# Designing a minibinder for a Nitrospira GST N-terminal domain

The binder covers a patch of loops and helix edges on a GST N-terminal domain-containing protein from unclassified Nitrospira, where aromatic, aliphatic and charged side chains lie close together.

Target sequence: MALTFYHVRWCPDCAVVRDRLSELKLSYEDVVVPDFRPMRKQVYEVSGQYYVPVLKDGDTVLTETHDILAHLQTHYEKAQP

Starting binder, 73 residues: SERVERFMEENFGRVRALIREGRLPRGRIDDEVEAIYRELLKMASEEEARTLMRAFREQMLEFHAMIERARAQ

Backbone model:
């Protein structure tokens, strides 16, 4: 399992995803990208866009907050005790 | 280039701070954008400068709206 989360610290959508990852107790590689979108070369290379949040799960790349949350619910929100 | 990237990041941080501090009203954002654009043309092509400043402006307007929404709560 190889989750990589591309985000900025001040972005509300990033905070939603970050909080969800913490809630599910998931480990991930934390990639903080520049605040100014055109400088976000790492996230552009992975996703073809400059917007964050982006979640990479193996070969799957998710580029919308709602899609990321749905992905986490489907694949990681198992019957937690 | 590295010079362009540093210039843009410095100005991005500066303008964002002004907005956060309430020192740059929404109606003055385009004044900053134009001033930065003129300086950027000294080190970047017109095409690159327009692309960067379009993104800069978009992000500043988004940030300003976010700050206004937070203050309204």
């Amino acid at each position: 399992m190889a989750l990589t989360f591309y985000h900025v610290r001040w972005c509300p959508d990033c905070a939603v995803v970050r909080d969800r990852l913490s809630e599910l107790k998931l480990s991930y590689e934390d990639v903080v990208v520049p605040d100014f979108r055109p400088m976000r070369k790492q996230v552009y290379e992975v996703s073809g866009q400059y917007y964050v949040p982006v979640l990479k799960d193996g070969d799957t790349v998710l580029t919308e907050t709602h899609d990321i949350l749905a992905h986490l619910q489907t694949h990681y929100e198992k019957a937690q005790p | 280039s590295e010079r362009v990237e540093r210039f843009m990041e410095e100005n991005f941080g500066r303008v964002r701070a002004l907005i956060r501090e309430g020192r740059l009203p929404r109606g003055r954002i385009d004044d900053e954008v134009e001033a930065i654009y003129r300086e950027l043309l000294k080190m970047a092509s017109e095409e690159e400068a327009r692309t960067l400043m379009r993104a800069f402006r978009e992000q500043m307007l988004e940030f300003h709206a976010m700050i206004e929404r937070a203050r309204a709560q």

All structures here are models, and every outcome is computed rather than measured. Each mutant makes one replacement in the current lead, initially the starting binder, and is compared with it.

## Phenylalanine 56 to valine

Problem: What does a smaller hydrophobic residue do here in helix 3?

Solution: Predicted binding is reduced. Phe56 rests against target Phe36, whereas the mutant cannot be placed reliably. Valine probably lacks the reach to cover that ring. The lead stays.

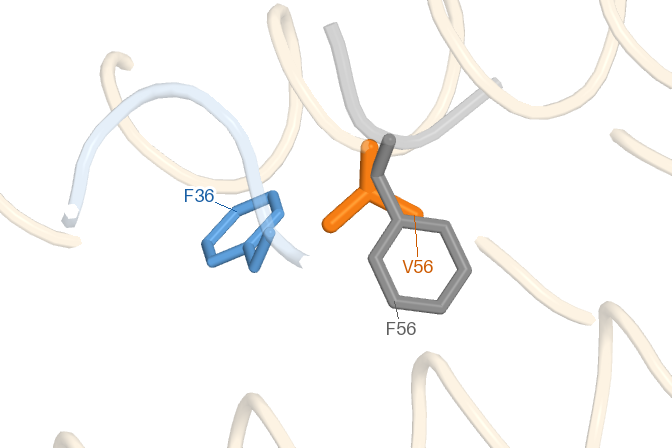
Phenylalanine 56 to valine beside target Phe36, with the old side chain gray, the new one orange and target residues blue. The close-ups each come from a single predicted structure, whose polar contacts are dashed; the text counts only contacts that most of the models share.

## Glutamate 62 to aspartate

Problem: Does shortening this helix 3 acid matter?

Solution: Predicted binding is unchanged, and the lead stays. Asp62 loses glutamate's salt bridge to target Arg37, but binder Glu58 forms one instead, perhaps compensating.

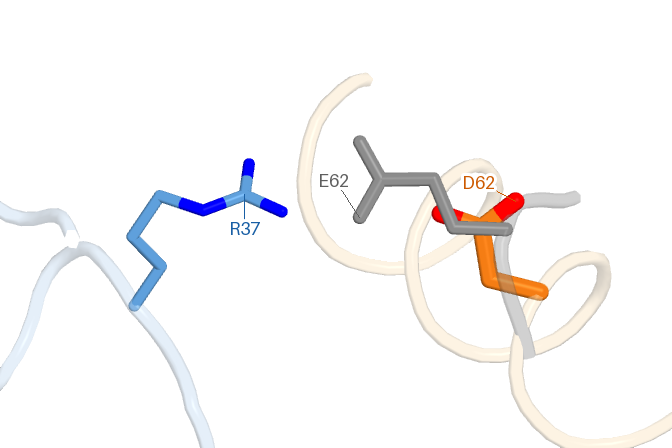
Glutamate 62 to aspartate near target Arg37.

## Arginine 16 to methionine

Problem: What follows from removing this charge in helix 1?

Solution: Computed binding goes up sharply. Arg16 only grazes target Trp10 and Asp35, while Met16 settles against both, although binder Leu52 loses its packing with target Phe36. A flexible, nonpolar chain plausibly suits the tryptophan's face better. This mutant becomes the current lead.

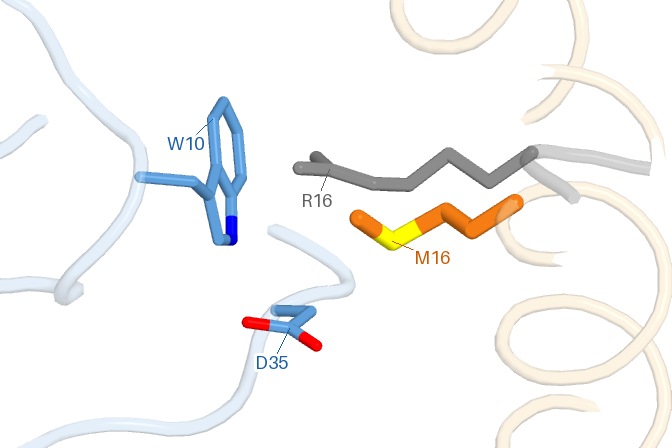
Arginine 16 to methionine beside target Trp10 and Asp35.

## Phenylalanine 12 to arginine

Problem: Can a positive charge replace this helix 1 ring?

Solution: The mutant is predicted to bind far worse and is dropped. Phe12 lies against target Asp35 and Phe36; with arginine, no dependable complex emerges. Burying a charge likely costs more than the nearby aspartate could repay.

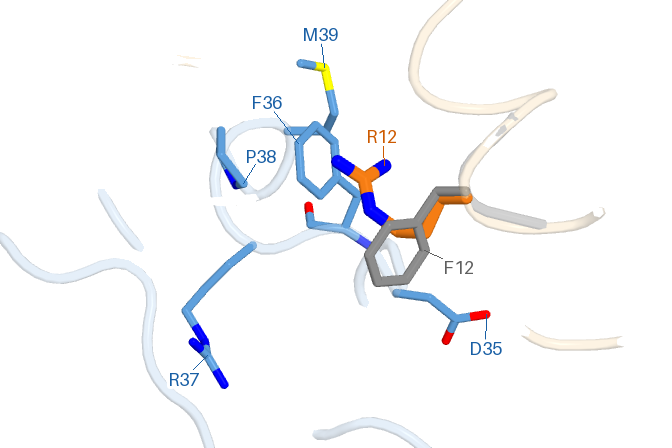
Phenylalanine 12 to arginine, overlaid on the earlier pose, with target Asp35, Phe36 and neighbors.

## Leucine 52 to alanine

Problem: What happens when this helix 3 side chain is trimmed?

Solution: Computed binding goes down, so leucine stays. Leu52 brushes target Phe36, Pro38 and Met39, while alanine brushes only Phe36. Even light nonpolar coverage may count.

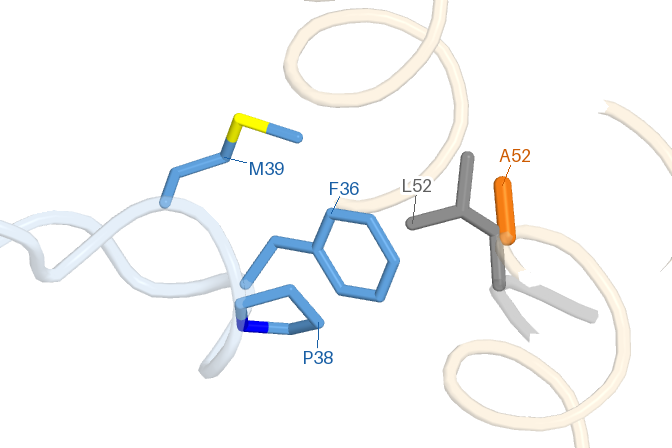
Leucine 52 to alanine near target Phe36, Pro38 and Met39.

## Glutamine 59 to lysine

Problem: How does an amine compare with this helix 3 amide?

Solution: Predicted binding is greatly reduced, and glutamine stays. Gln59 hydrogen-bonds to the backbone of target Asp35 and Arg37 and leans on Phe36 and Arg37. The mutant's placement is uncertain. An amide both donates and accepts hydrogen bonds, whereas lysine only donates, and Arg37 may repel it.

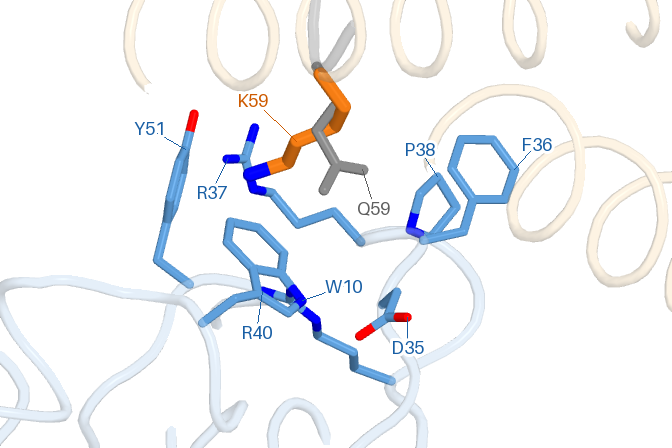
Glutamine 59 to lysine, overlaid on the earlier pose, with target Asp35, Phe36, Arg37 and surrounding residues.

## Methionine 66 to asparagine

Problem: How does a short polar residue fare late in helix 3?

Solution: The replacement is expected to hurt and is discarded. Met66 covers target Trp10 and Pro12, but Asn66 makes no lasting contact, and binder Gln59 stops packing against target Phe36. This patch seems to favor a longer, oily chain.

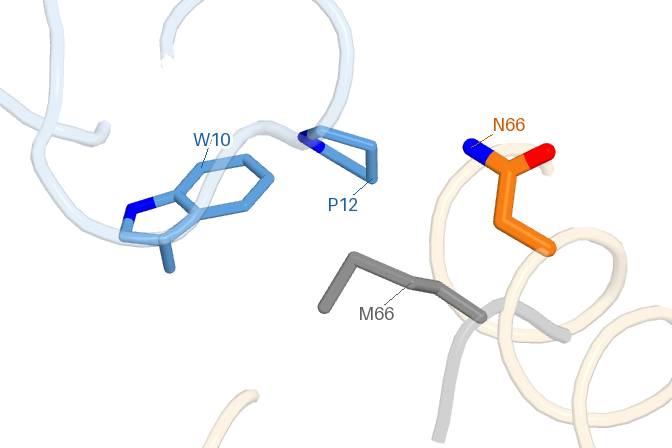
Methionine 66 to asparagine near target Trp10 and Pro12.

## Phenylalanine 12 to leucine

Problem: What if this helix 1 residue becomes aliphatic?

Solution: The mutant scores about level with the current lead, which stays. Leucine keeps the contacts with target Asp35 and Phe36, suggesting that nonpolar bulk suffices. Binder Glu9 also gains contact with target Pro34 and a hydrogen bond to the Asp35 backbone, while nearing that residue's negative charge.

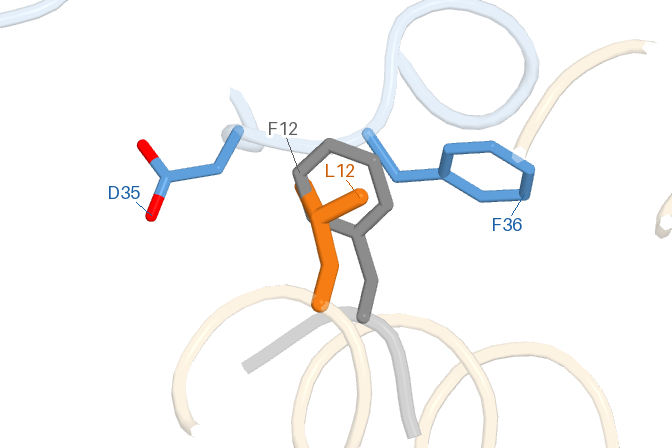
Phenylalanine 12 to leucine beside target Asp35 and Phe36.

## Phenylalanine 63 to tyrosine

Problem: What does adding a hydroxyl to this helix 3 ring do?

Solution: Predicted binding is improved, giving a new lead. Both rings lie against target Trp10, so the contacts leave the gain unexplained. A polar tip might suit a partly exposed position.

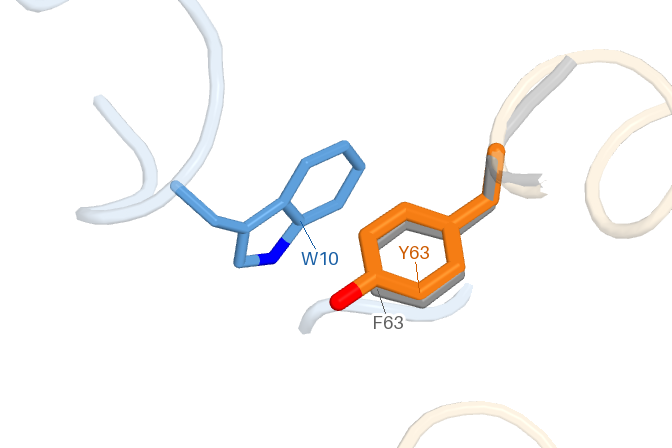
Phenylalanine 63 to tyrosine beside target Trp10.

## Methionine 8 to lysine

Problem: Can a similarly long, charged chain serve here in helix 1?

Solution: This mutant scores far below the current lead and is set aside. Met8 nestles against target Phe36, while lysine yields no convincing binding arrangement. Its charge is probably costly in this nonpolar cluster.

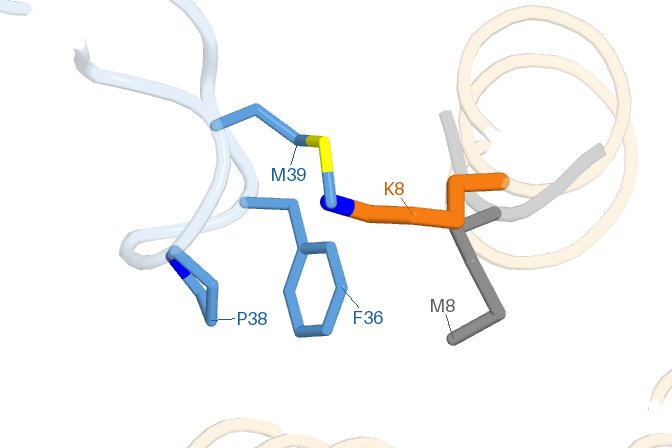
Methionine 8 to lysine, overlaid on the earlier pose, with target Phe36, Pro38 and Met39.

## Glutamate 62 to threonine

Problem: What if this helix 3 position is neutral?

Solution: The mutant is predicted to bind worse, so glutamate stays. The salt bridge to target Arg37 again passes to binder Glu58, and binder Leu52 gains packing with target Pro38. Aspartate also loses the original bridge yet is tolerated, so negative charge near Arg37 may itself help.

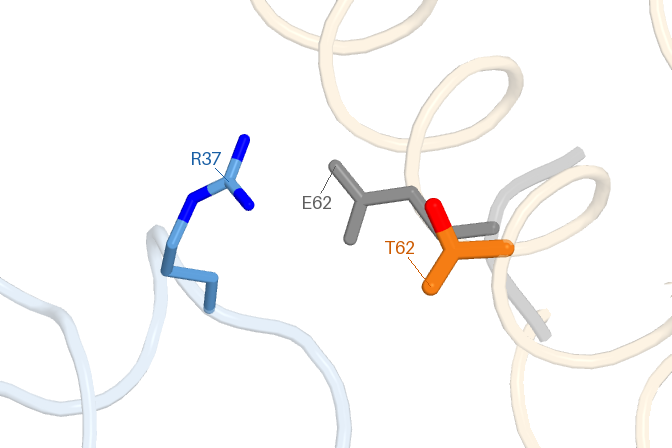
Glutamate 62 to threonine near target Arg37.

## Threonine 51 to glutamate

Problem: What does an added acid do at this helix 3 position?

Solution: Computed binding goes up, and this mutant becomes the current lead. Neither side chain steadily touches the target. Binder Glu9 shifts from target Met39 to Pro34 and Asp35, hydrogen-bonding to the latter's backbone despite their like charges, and binder Ala55 leaves target Pro38. A similar Glu9 shift accompanies Leu12 without a predicted gain, so the cause is unclear. Glutamate may stabilize the helix.

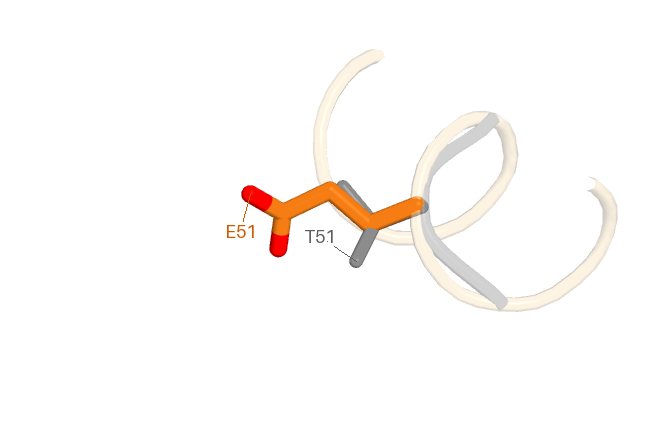
Threonine 51 to glutamate, with no target residue close enough to draw.

## Glutamate 5 to arginine

Problem: What does reversing this helix 1 charge do?

Solution: Computed binding drops steeply, and the lead stays. Arginine still touches target Met39 but loses the salt bridge to Lys41, which probably repels it. Binder Glu9 also lets go of target Asp35. New packing of binder Met8 and Ala55 against target Met39 and Pro38, respectively, evidently cannot compensate.

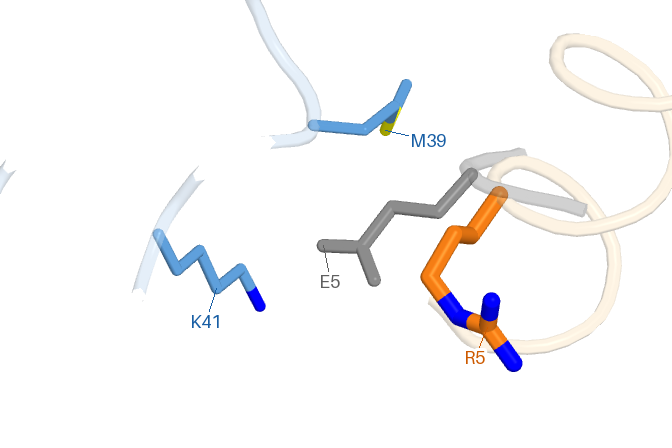
Glutamate 5 to arginine near target Met39 and Lys41.

## Tyrosine 63 to phenylalanine

Problem: With Glu51 present, what does removing this hydroxyl do?

Solution: Predicted binding is reduced, so tyrosine stays. Contact with target Trp10 persists, but binder Glu9 swings from target Pro34 and Asp35 back to Met39, and binder Ala55 regains target Pro38. Tyrosine is thus favored in both backgrounds, though no direct contact explains why.

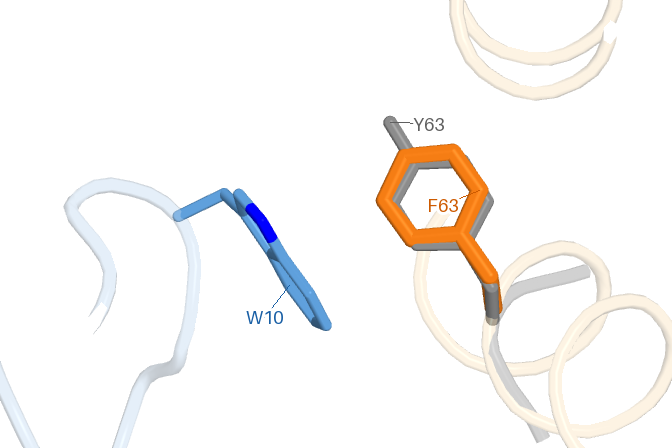
Tyrosine 63 to phenylalanine beside target Trp10.

## Glutamine 59 to tyrosine

Problem: How does an aromatic ring fare at this helix 3 position?

Solution: The replacement is expected to hurt badly and is not kept. The mutant has no trustworthy placement. Like lysine, tyrosine probably cannot reproduce glutamine's hydrogen bonds to the backbone of target Asp35 and Arg37, and its ring may crowd the site.

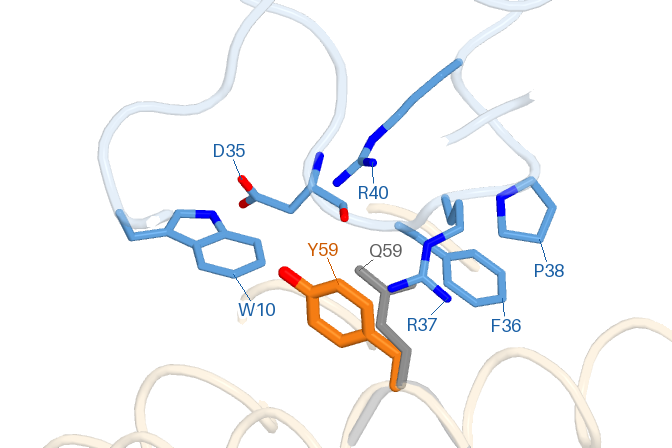
Glutamine 59 to tyrosine, overlaid on the earlier pose, with target Asp35, Phe36, Arg37 and surrounding residues.

## Glutamate 9 to isoleucine

Problem: What if this helix 1 acid becomes nonpolar?

Solution: The mutant scores below the current lead, which stays. Glu9 touches target Pro34 and Asp35 and hydrogen-bonds to the backbone of Asp35 and Phe36. Isoleucine touches Met39 instead, while binder Ala55 regains target Pro38. Losing those hydrogen bonds likely outweighs relieving the repulsion from Asp35.

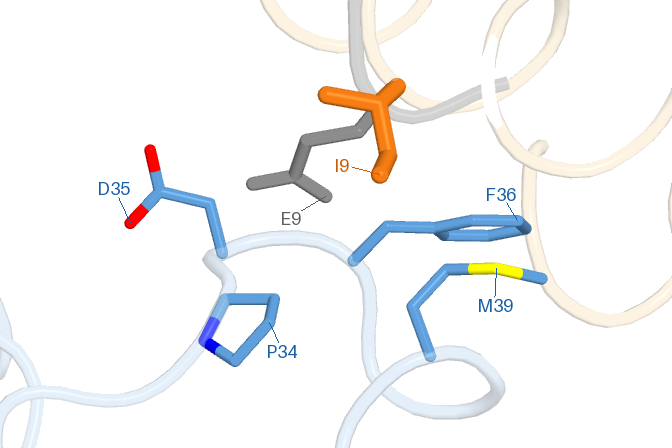
Glutamate 9 to isoleucine near target Pro34, Asp35, Phe36 and Met39.

## The resulting design

The best design combines arginine 16 to methionine, phenylalanine 63 to tyrosine and threonine 51 to glutamate. Its interface is modeled with confidence, and it is predicted to bind far better than the start.

Final sequence: SERVERFMEENFGRVMALIREGRLPRGRIDDEVEAIYRELLKMASEEEARELMRAFREQMLEYHAMIERARAQ

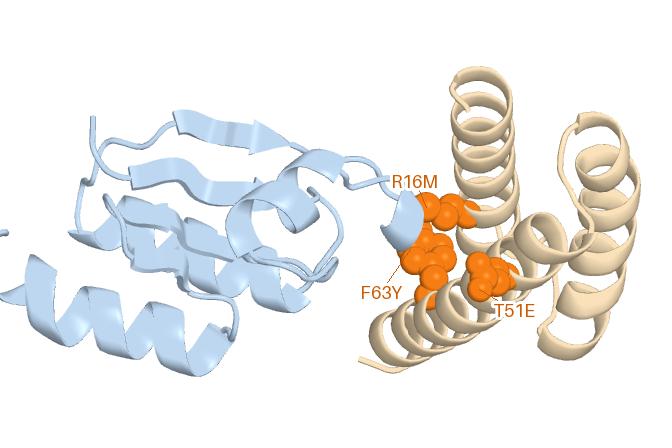
The final complex, with the target pale blue, the binder pale orange and side chains that differ from the start as orange spheres.

## What this target wants

The predictions favor nonpolar cover for two aromatic residues. Target Phe36 is enclosed by binder Met8, Ala55, Phe56 and Phe12, for which leucine also serves. Target Trp10 is covered by binder Met16, Tyr63 and Met66, the last also reaching target Pro12.

They also favor binder Gln59 and Glu9 for hydrogen bonds to the target backbone from Asp35 to Arg37, and acids at binder positions 5 and 62, facing target Lys41 and Arg37. Binder Glu51 appears to help indirectly.

The models argue against positive charge at binder positions 5, 8, 12, 16 and 59, against a ring at 59, and against shrinking the nonpolar side chains at 52, 56 and 66.